The target is ferrous iron transport protein A from Actinomycetaceae.

Target sequence: MILKDCPVRVPIRLTSVPLPRQNVLRMQELGVRVGAEAVIMQKAAFGGLIVNIAGSRIAVDHKWAKRIEAQIVEQ

Starting antibody Fv, numbered sequentially along each chain: VH: QVQLVQSGAEVKKPGASVKVSCKASGYIFDLDVMHWVRQAPGQGLEWMGYIVNSGGKRKYNEKFRGKATMTSDTSASTAYMELSSLRSDDTAVYYCARQGPDKSYLDYWGQGTTVTVSS VL: DIVMTQSPSTLSASVGDRVTITCKASQDIFNDLAWYQQKPGKAPKLLISDASTLQSGVPSRFSGSGSGTEFTLTISSLQPDDFATYFCQQFQLTTPTFGQGTKLEIK

In silico complex, binder last:
């Protein structure tokens, strides 16, 4: 499912990060990569997200939030 | 508006099981997370777990893993919680509660279902 | 699990009093705290989200403050309708936990 549509406070795993190469490298340095486990903390009014990855809160722009894919993880 | 209506009170004997229902209306059930909370007589609130209504992914409080089974039926906008192998200390009020859309709190609660386990 | 400890467990007060209920978290929960009111035989009702955001329809005499590990709920001038049990709840990540509750009784 698209990252922006995932519920907050529910564990998810990133399954696709289809960004331009330059953006992918920067996002990977922040921990935003395929296979990363994450939790959406907040959704902004314009569709941006605050995502917890490895204990760090990362801002994800609204256009990337619509393109990154994730799946909900069973606990 | 937003409303969660739970099934009626149940009186059960030890060893039986019970299935509590929670019917939602006034919002899109499939997009939300449903929590279950118990309250033993004279006691506080105890979180039991949640179910993501679409797809059925769950998280249980470890205390209730194996005791409680949460399910959902999106076609009926209804969440369920089944308690198995009932004991007298399972006597409590059981609430369903909606996690607010994109929120970290429980904004709407069902009226509660009293389950009494007595011999 | 994050343990939430409320104090006091029981509070006796009179109409018109200013009352304060405290909730402590066993670790930093930022501002991810909610306050609920519960009257006998009723479901809990959300009062305050995000430590200090008053919910629609909740009287302005209720306020919340705090961040990190220590939070307070304040009722500036107690009314008869306010005698109830109050719970805090943290939801910092994926497992919510409740404080044990504070029963507010008429003196």
């Amino acid at each position: 499912m698209i990252l922006k549509d995932c519920p907050v406070r529910v564990p998810i795993r990133l399954t696709s990060v289809p960004l331009p190469r330059q953006n992918v490298l920067r996002m990977q340095e922040l921990g935003v990569r395929v296979g990363a486990e994450a939790v959406i903390m907040q959704k902004a009014a314009f569709g941006g997200l605050i995502v917890n990855i490895a204990g760090s809160r990362i801002a994800v722009d609204h256009k990337w939030a619509k393109r990154i894919e994730a799946q909900i993880v069973e606990q | 508006q937003v409303q969660l209506v739970q099934s009626g009170a149940e009186v059960k004997k030890p060893g039986a099981s019970v299935k509590v229902s929670c019917k939602a209306s006034g919002y899109i059930f499939d997009l939300d997370v449903m929590h279950w909370v118990r309250q033993a007589p004279g006691q506080g609130l105890e979180w039991m777990g949640y179910i993501v209504n679409s797809g059925g992914k769950r998280k249980y409080n470890e205390k209730f893993r194996g005791k409680a089974t949460m399910t959902s039926d999106t076609s009926a906008s209804t969440a369920y919680m089944e308690l198995s192998s009932l004991r007298s200390d399972d006597t409590a009020v059981y609430y369903c509660a909606r996690q607010g859309p994109d929120k970290s709190y429980l904004d709407y609660w069902g009226q509660g279902t009293t389950v009494t386990v007595s011999s | 699990d994050i343990v939430m400890t409320q104090s006091p467990s029981t509070l006796s007060a009179s109409v018109g009093d200013r009352v304060t209920i405290t909730c402590k978290a066993s670790q930093d929960i930022f501002n991810d705290l909610a306050w609920y009111q519960q009257k006998p035989g009723k479901a809990p009702k959300l009062l305050i989200s995000d430590a200090s955001t008053l919910q629609s329809g909740v009287p302005s005499r209720f306020s919340g403050s705090g961040s990190g590990t220590e939070f307070t709920l304040t009722i500036s001038s107690l009314q008869p309708d306010d005698f109830a049990t109050y719970f805090c709840q943290q939801f910092q990540l994926t497992t919510p936990t409740f404080g044990q509750g504070t029963k507010l009784e008429i003196k």

All structures and outcomes here are computed predictions, not laboratory measurements.

## Trial 1: VL T94→P

VL T94→P, in CDR-L3, is predicted to be harmful. The threonine rests against target R9, P11 and V39, while the proline variant has no reliably predicted binding arrangement. Proline removes both a hydroxyl and a backbone NH and restricts the loop, any of which could matter. The starting design remains the incumbent.

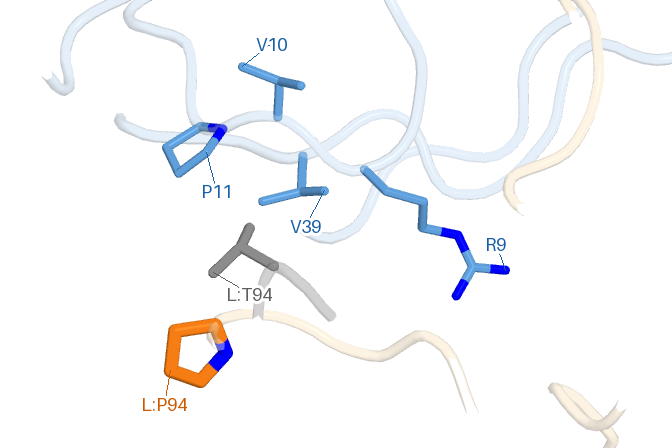
VL T94→P near target R9, V10, P11 and V39, with the old side chain gray, the new one orange and target residues blue. Only one of the repeated predictions is pictured each time, with dashes for its possible hydrogen bonds; some don't hold up in repeat predictions, and the text doesn't count them.

## Trial 2: VL T94→I

VL T94→I also ranks lower than the incumbent, and its placement on the target is uncertain. Isoleucine keeps threonine's branching but is larger and nonpolar. This suggests that the site prefers something small or polar, despite the hydrophobic target P11 and V39.

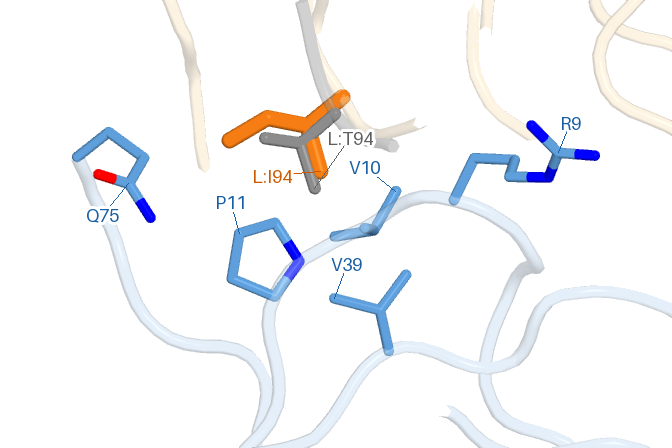
VL T94→I with target R9, V10, P11, V39 and Q75.

## Trial 3: VH D102→L

VH D102→L, in CDR-H3, leaves predicted binding about unchanged and is not kept. The salt bridge to target K43 gives way to a hydrogen bond between the two backbones, and leucine still lies against the lysine. The charge pair appears replaceable.

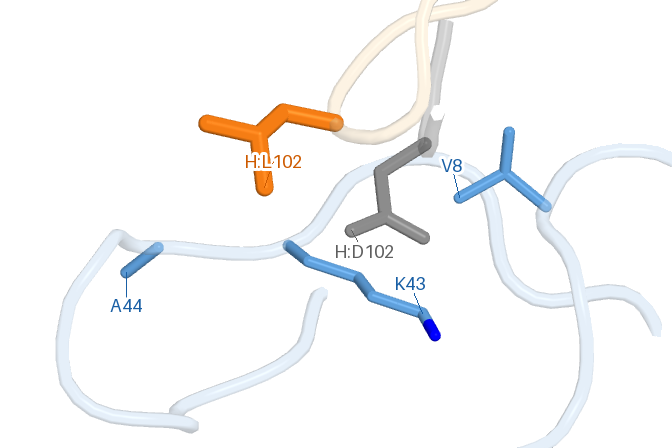
VH D102→L beside target V8, K43 and A44.

## Trial 4: VH S104→D

The predicted effect of VH S104→D is negative. This CDR-H3 serine sits against target R9, so an acid might look attractive, but the variant yields no dependable pose. There may be too little room for a carboxylate beside an arginine already paired with VL D32.

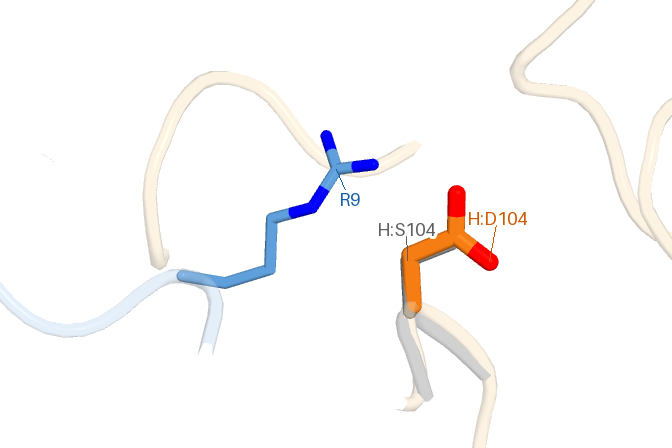
VH S104→D, laid onto the incumbent's pose, beside target R9.

## Trial 5: VH K59→E

With VH K59→E, in CDR-H2, predicted binding is reduced. The lysine contacts Q75, the target's last residue, and the glutamate variant cannot be placed with confidence. Repulsion from target E74 or the chain's acidic end is a plausible cause.

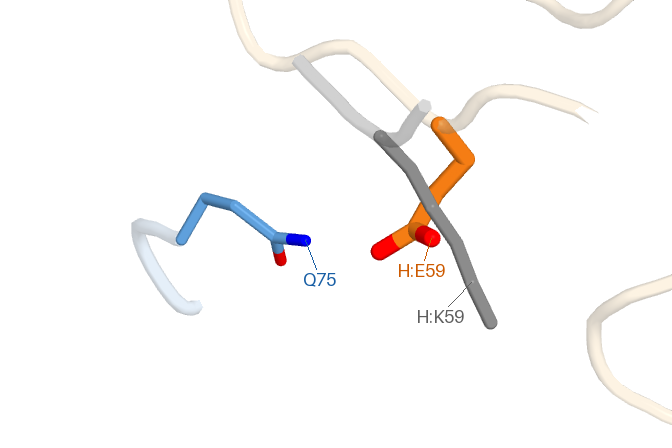
VH K59→E next to target Q75.

## Trial 6: VH S104→G

VH S104→G ranks far higher and becomes the incumbent. Glycine only grazes target V8 and R9, but hydrogen bonds appear from three binder backbones: VH D102 to the backbone of target K43, VH K103 to target R9, and VL Q92 to target R57. The VH D102 salt bridge is lost, as is the backbone bond between VH R58 and target Q75.

Glycine has no side chain and allows unusual backbone angles, which probably lets CDR-H3 settle around target R9. A residue can touch less and still help its neighbors fit.

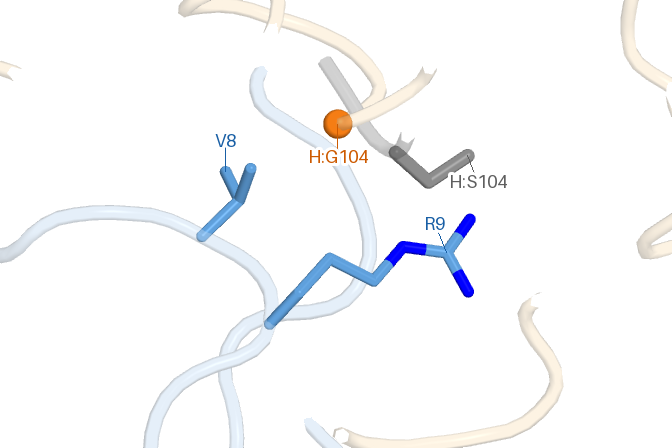
VH S104→G with target V8 and R9.

## Trial 7: VL F91→Y, L93→S and T94→P

Together, VL F91→Y, L93→S and T94→P are predicted to be very harmful. Tyrosine preserves the contacts with target R9, but serine gives up leucine's contacts with target V39, M41 and N52. Proline touches only target P11, where threonine also reaches R9, V10 and V39. The backbone bonds from VH K103 and VL Q92 disappear too. Lost CDR-L3 packing is a likely cause, though this trial cannot divide the blame.

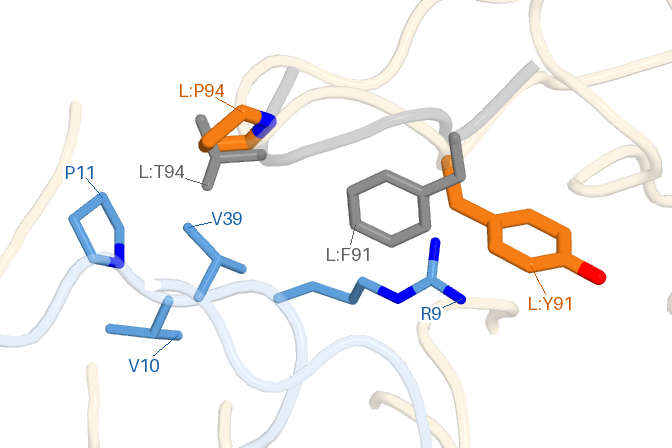
VL T94→P and F91→Y among target R9, V10, P11 and V39.

## Trial 8: VL T94→P

Alone on the current incumbent, VL T94→P ranks lower. Proline again reaches only target P11, while VL L93 loses target M41 and N52 and VL Q92 loses its bond to target R57. The disturbance seems to spread along the loop, and it could explain part of the larger drop in trial 7.

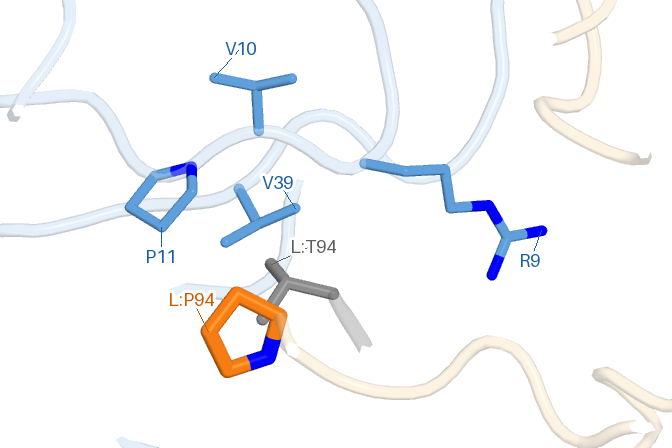
VL T94→P facing target R9, V10, P11 and V39.

## Trial 9: VH K103→R

VH K103→R is predicted to be harmless but brings no clear gain, so the incumbent stays. Arginine keeps the positive charge and adds contact with target Q42. The hydrogen bond to target R9 comes from the backbone, which either residue can supply.

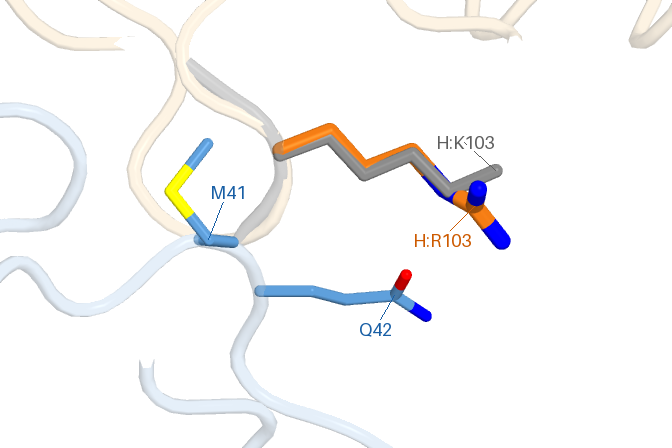
VH K103→R near target M41 and Q42.

## Trial 10: VH K57→I, D102→T and K103→R

With VH K57→I, D102→T and K103→R, predicted binding is improved, and all three are carried forward. In CDR-H2, isoleucine gives up a salt bridge to target E74 but still lies against E74 and the hydrophobic I72. VH positions 102 and 103 keep their backbone bonds, and VH Y105 gains a hydrogen bond to target R9. Since the arginine alone is neutral, the gain presumably involves the other substitutions or the combination.

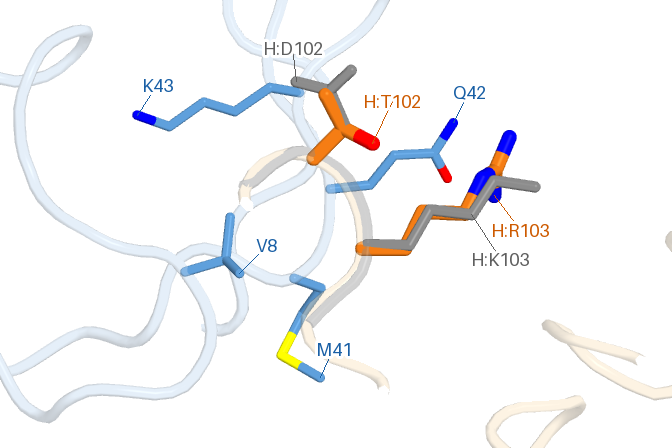
VH K103→R and D102→T with target V8, M41, Q42 and K43.

## Trial 11: VH I57→L

VH I57→L ranks about level with the incumbent and is not adopted. Leucine keeps the contacts with target I72 and E74 and adds V73. Either aliphatic shape appears to suit this patch.

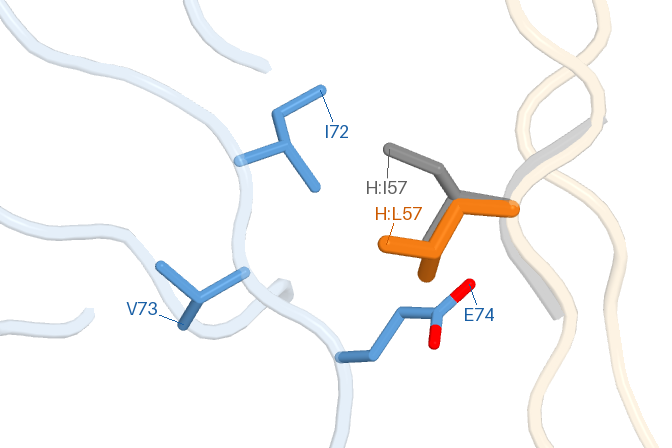
VH I57→L alongside target I72, V73 and E74.

## Trial 12: VH I57→L and VL L93→F

Pairing VH I57→L with VL L93→F has a negative predicted effect. The VH leucine keeps isoleucine's contacts. Phenylalanine adds target M41 to the existing contacts with V39 and N52, while VL Q92 loses its bond to target R57. As the VH substitution is neutral alone, suspicion falls on the aromatic ring, which may be too bulky here.

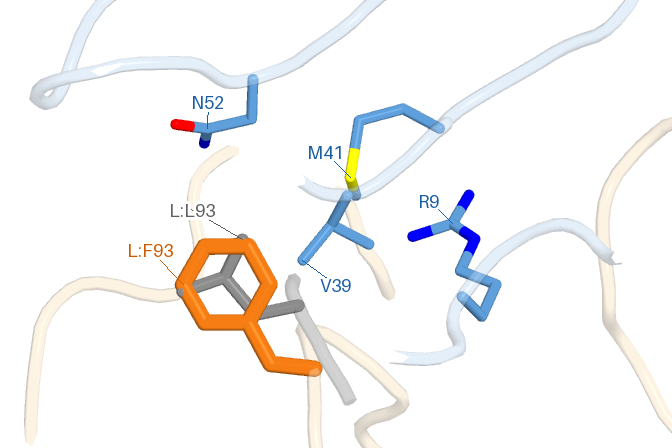
VL L93→F with target R9, V39, M41 and N52.

## Trial 13: VH M34→I, VL L93→S and VL T94→P

The combination of VH M34→I, VL L93→S and VL T94→P ranks lower. VH position 34, in CDR-H1, makes no stable target contact before or after. Serine lets go of target V39 and N52, proline retains only P11, and hydrogen bonds to target R9 and R57 are lost. This resembles the earlier proline variants, although no substitution is isolated here.

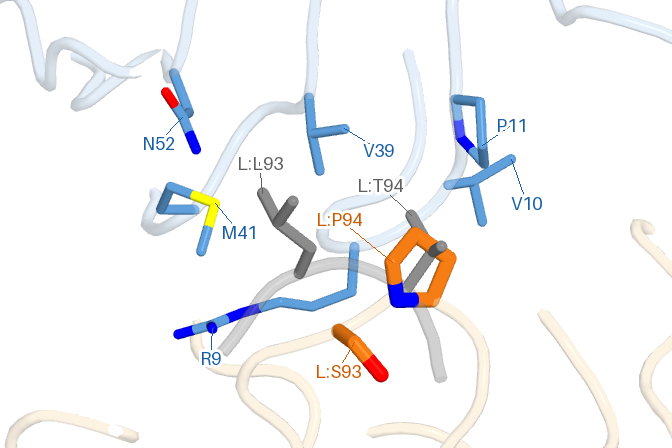
VL T94→P and L93→S near target R9, V10, P11, V39, M41 and N52.

## Trial 14: VH L31→K and R58→T

VH L31→K with VH R58→T is predicted to be helpful, and both join the incumbent. Neither residue at VH position 31 has a lasting contact with the target. At VH position 58, arginine brushes target E74 and Q75, and threonine brushes only Q75. The contacts do not explain the gain.

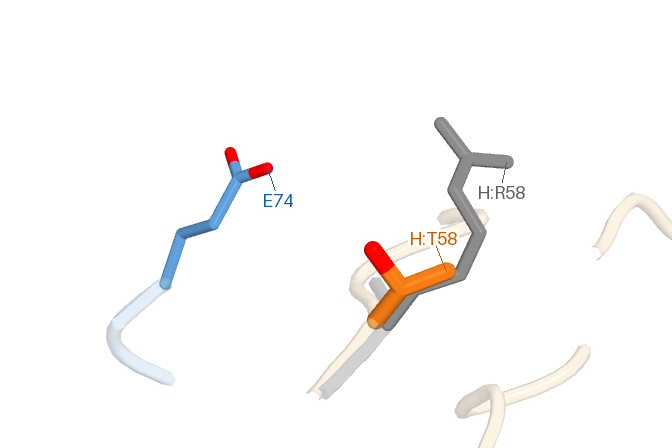
VH R58→T near target E74.

## Trial 15: VH G55→V

Predicted binding is essentially unchanged by VH G55→V, so glycine stays. Valine adds a glancing contact with target I72 where glycine has no steady one, suggesting that this CDR-H2 position is peripheral.

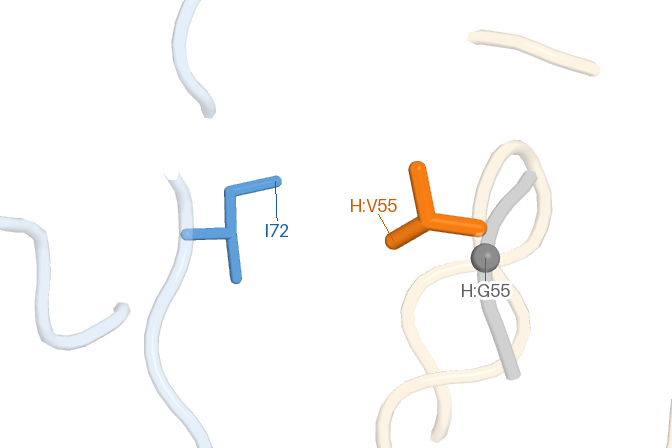
VH G55→V beside target I72.

## Trial 16: VH D30→K, VL F91→Y and VL L93→S

VH D30→K, VL F91→Y and VL L93→S are predicted to be harmless as a set, and the incumbent stays. VH position 30 remains without steady contact, and tyrosine holds target R9 as phenylalanine does. Serine loses target V39, M41 and N52. Hydrogen bonds from VH R103, VH Y105 and VL Q92 also go, while VH T102 gains packing against target K43.

The contacts do not explain why these losses cost so little. Still, the result points to VL P94 as the main liability in trials 7 and 13, allowing for the different backgrounds and possible compensation by VH K30.

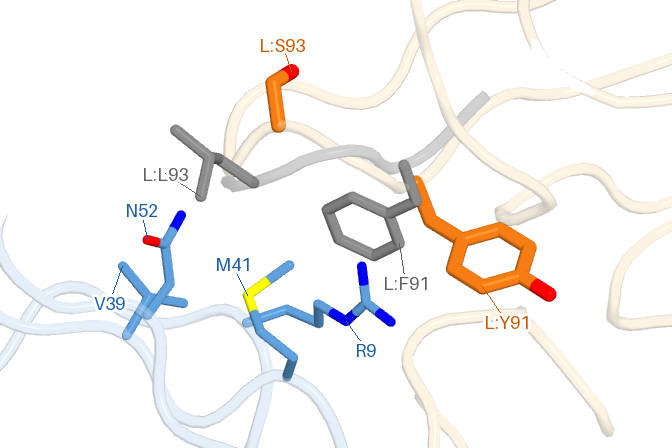
VL F91→Y and L93→S with target R9, V39, M41 and N52.

## Trial 17: VH G100→N

VH G100→N ranks higher and is kept. Both residues only skim target V8. Elsewhere, VH T102 gains packing against target K43, and target R9 gains a hydrogen bond from the VL Q92 backbone while losing one from VH Y105. The benefit may be indirect, through the shape of CDR-H3.

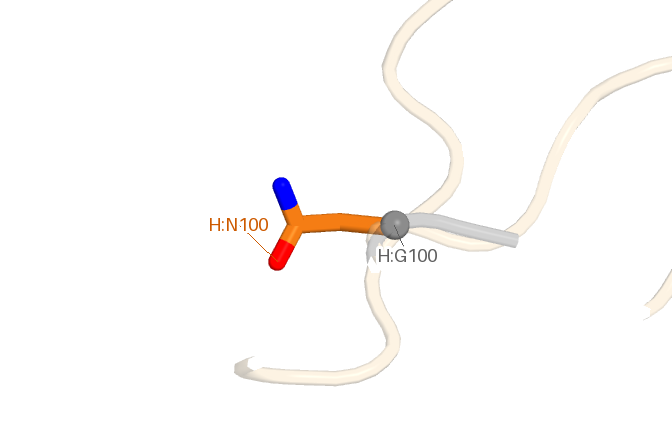
VH G100→N, with no target residue close enough to be drawn.

## The final design

The trial 17 design is the best overall, ranking far higher than the start with a confidently predicted interface. It carries VH L31→K, K57→I, R58→T, G100→N, D102→T, K103→R and S104→G, and VL is unchanged.

Final sequence: VH: QVQLVQSGAEVKKPGASVKVSCKASGYIFDKDVMHWVRQAPGQGLEWMGYIVNSGGITKYNEKFRGKATMTSDTSASTAYMELSSLRSDDTAVYYCARQNPTRGYLDYWGQGTTVTVSS VL: DIVMTQSPSTLSASVGDRVTITCKASQDIFNDLAWYQQKPGKAPKLLISDASTLQSGVPSRFSGSGSGTEFTLTISSLQPDDFATYFCQQFQLTTPTFGQGTKLEIK

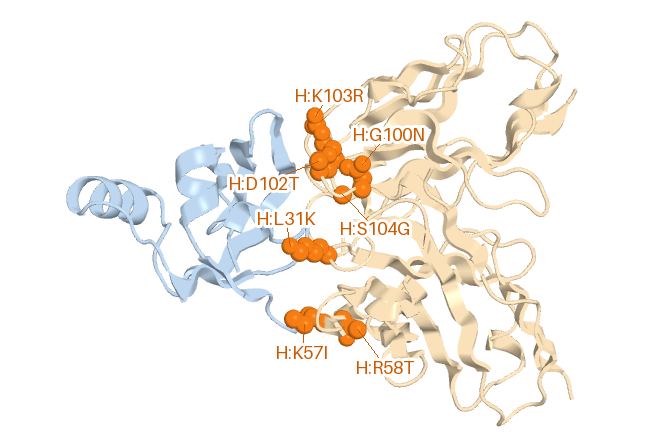
The final complex, with the target pale blue, the binder pale orange and side chains that differ from the start as orange spheres.

## What the predictions favor

The predictions favor a binder that surrounds target R9. VL D32 forms salt bridges with target R9 and R57, while the backbones of VL F91, VL Q92 and VH R103 hydrogen-bond to R9. Nearby, VH V33, Y50 and V52 cover target P7 and V10, and VH Q99 bonds to the backbone of target V8, though no trial varies these four.

In CDR-H3, backbone fit seems to count for more than charge pairing. Glycine is strongly favored at VH 104 and asparagine is preferred to glycine at VH 100. VH 102 needs no acid to engage target K43, and VH 103 accepts lysine or arginine. In CDR-H2, isoleucine or leucine at VH 57 suits target I72.

In CDR-L3, the favored pattern is an aromatic residue at VL 91 and the small, polar threonine at VL 94. Leucine at VL 93 covers target V39, M41 and N52, though serine is tolerated in one combination. The predictions argue against proline or isoleucine at VL 94, aspartate at VH 104, glutamate at VH 59 and, less certainly, phenylalanine at VL 93.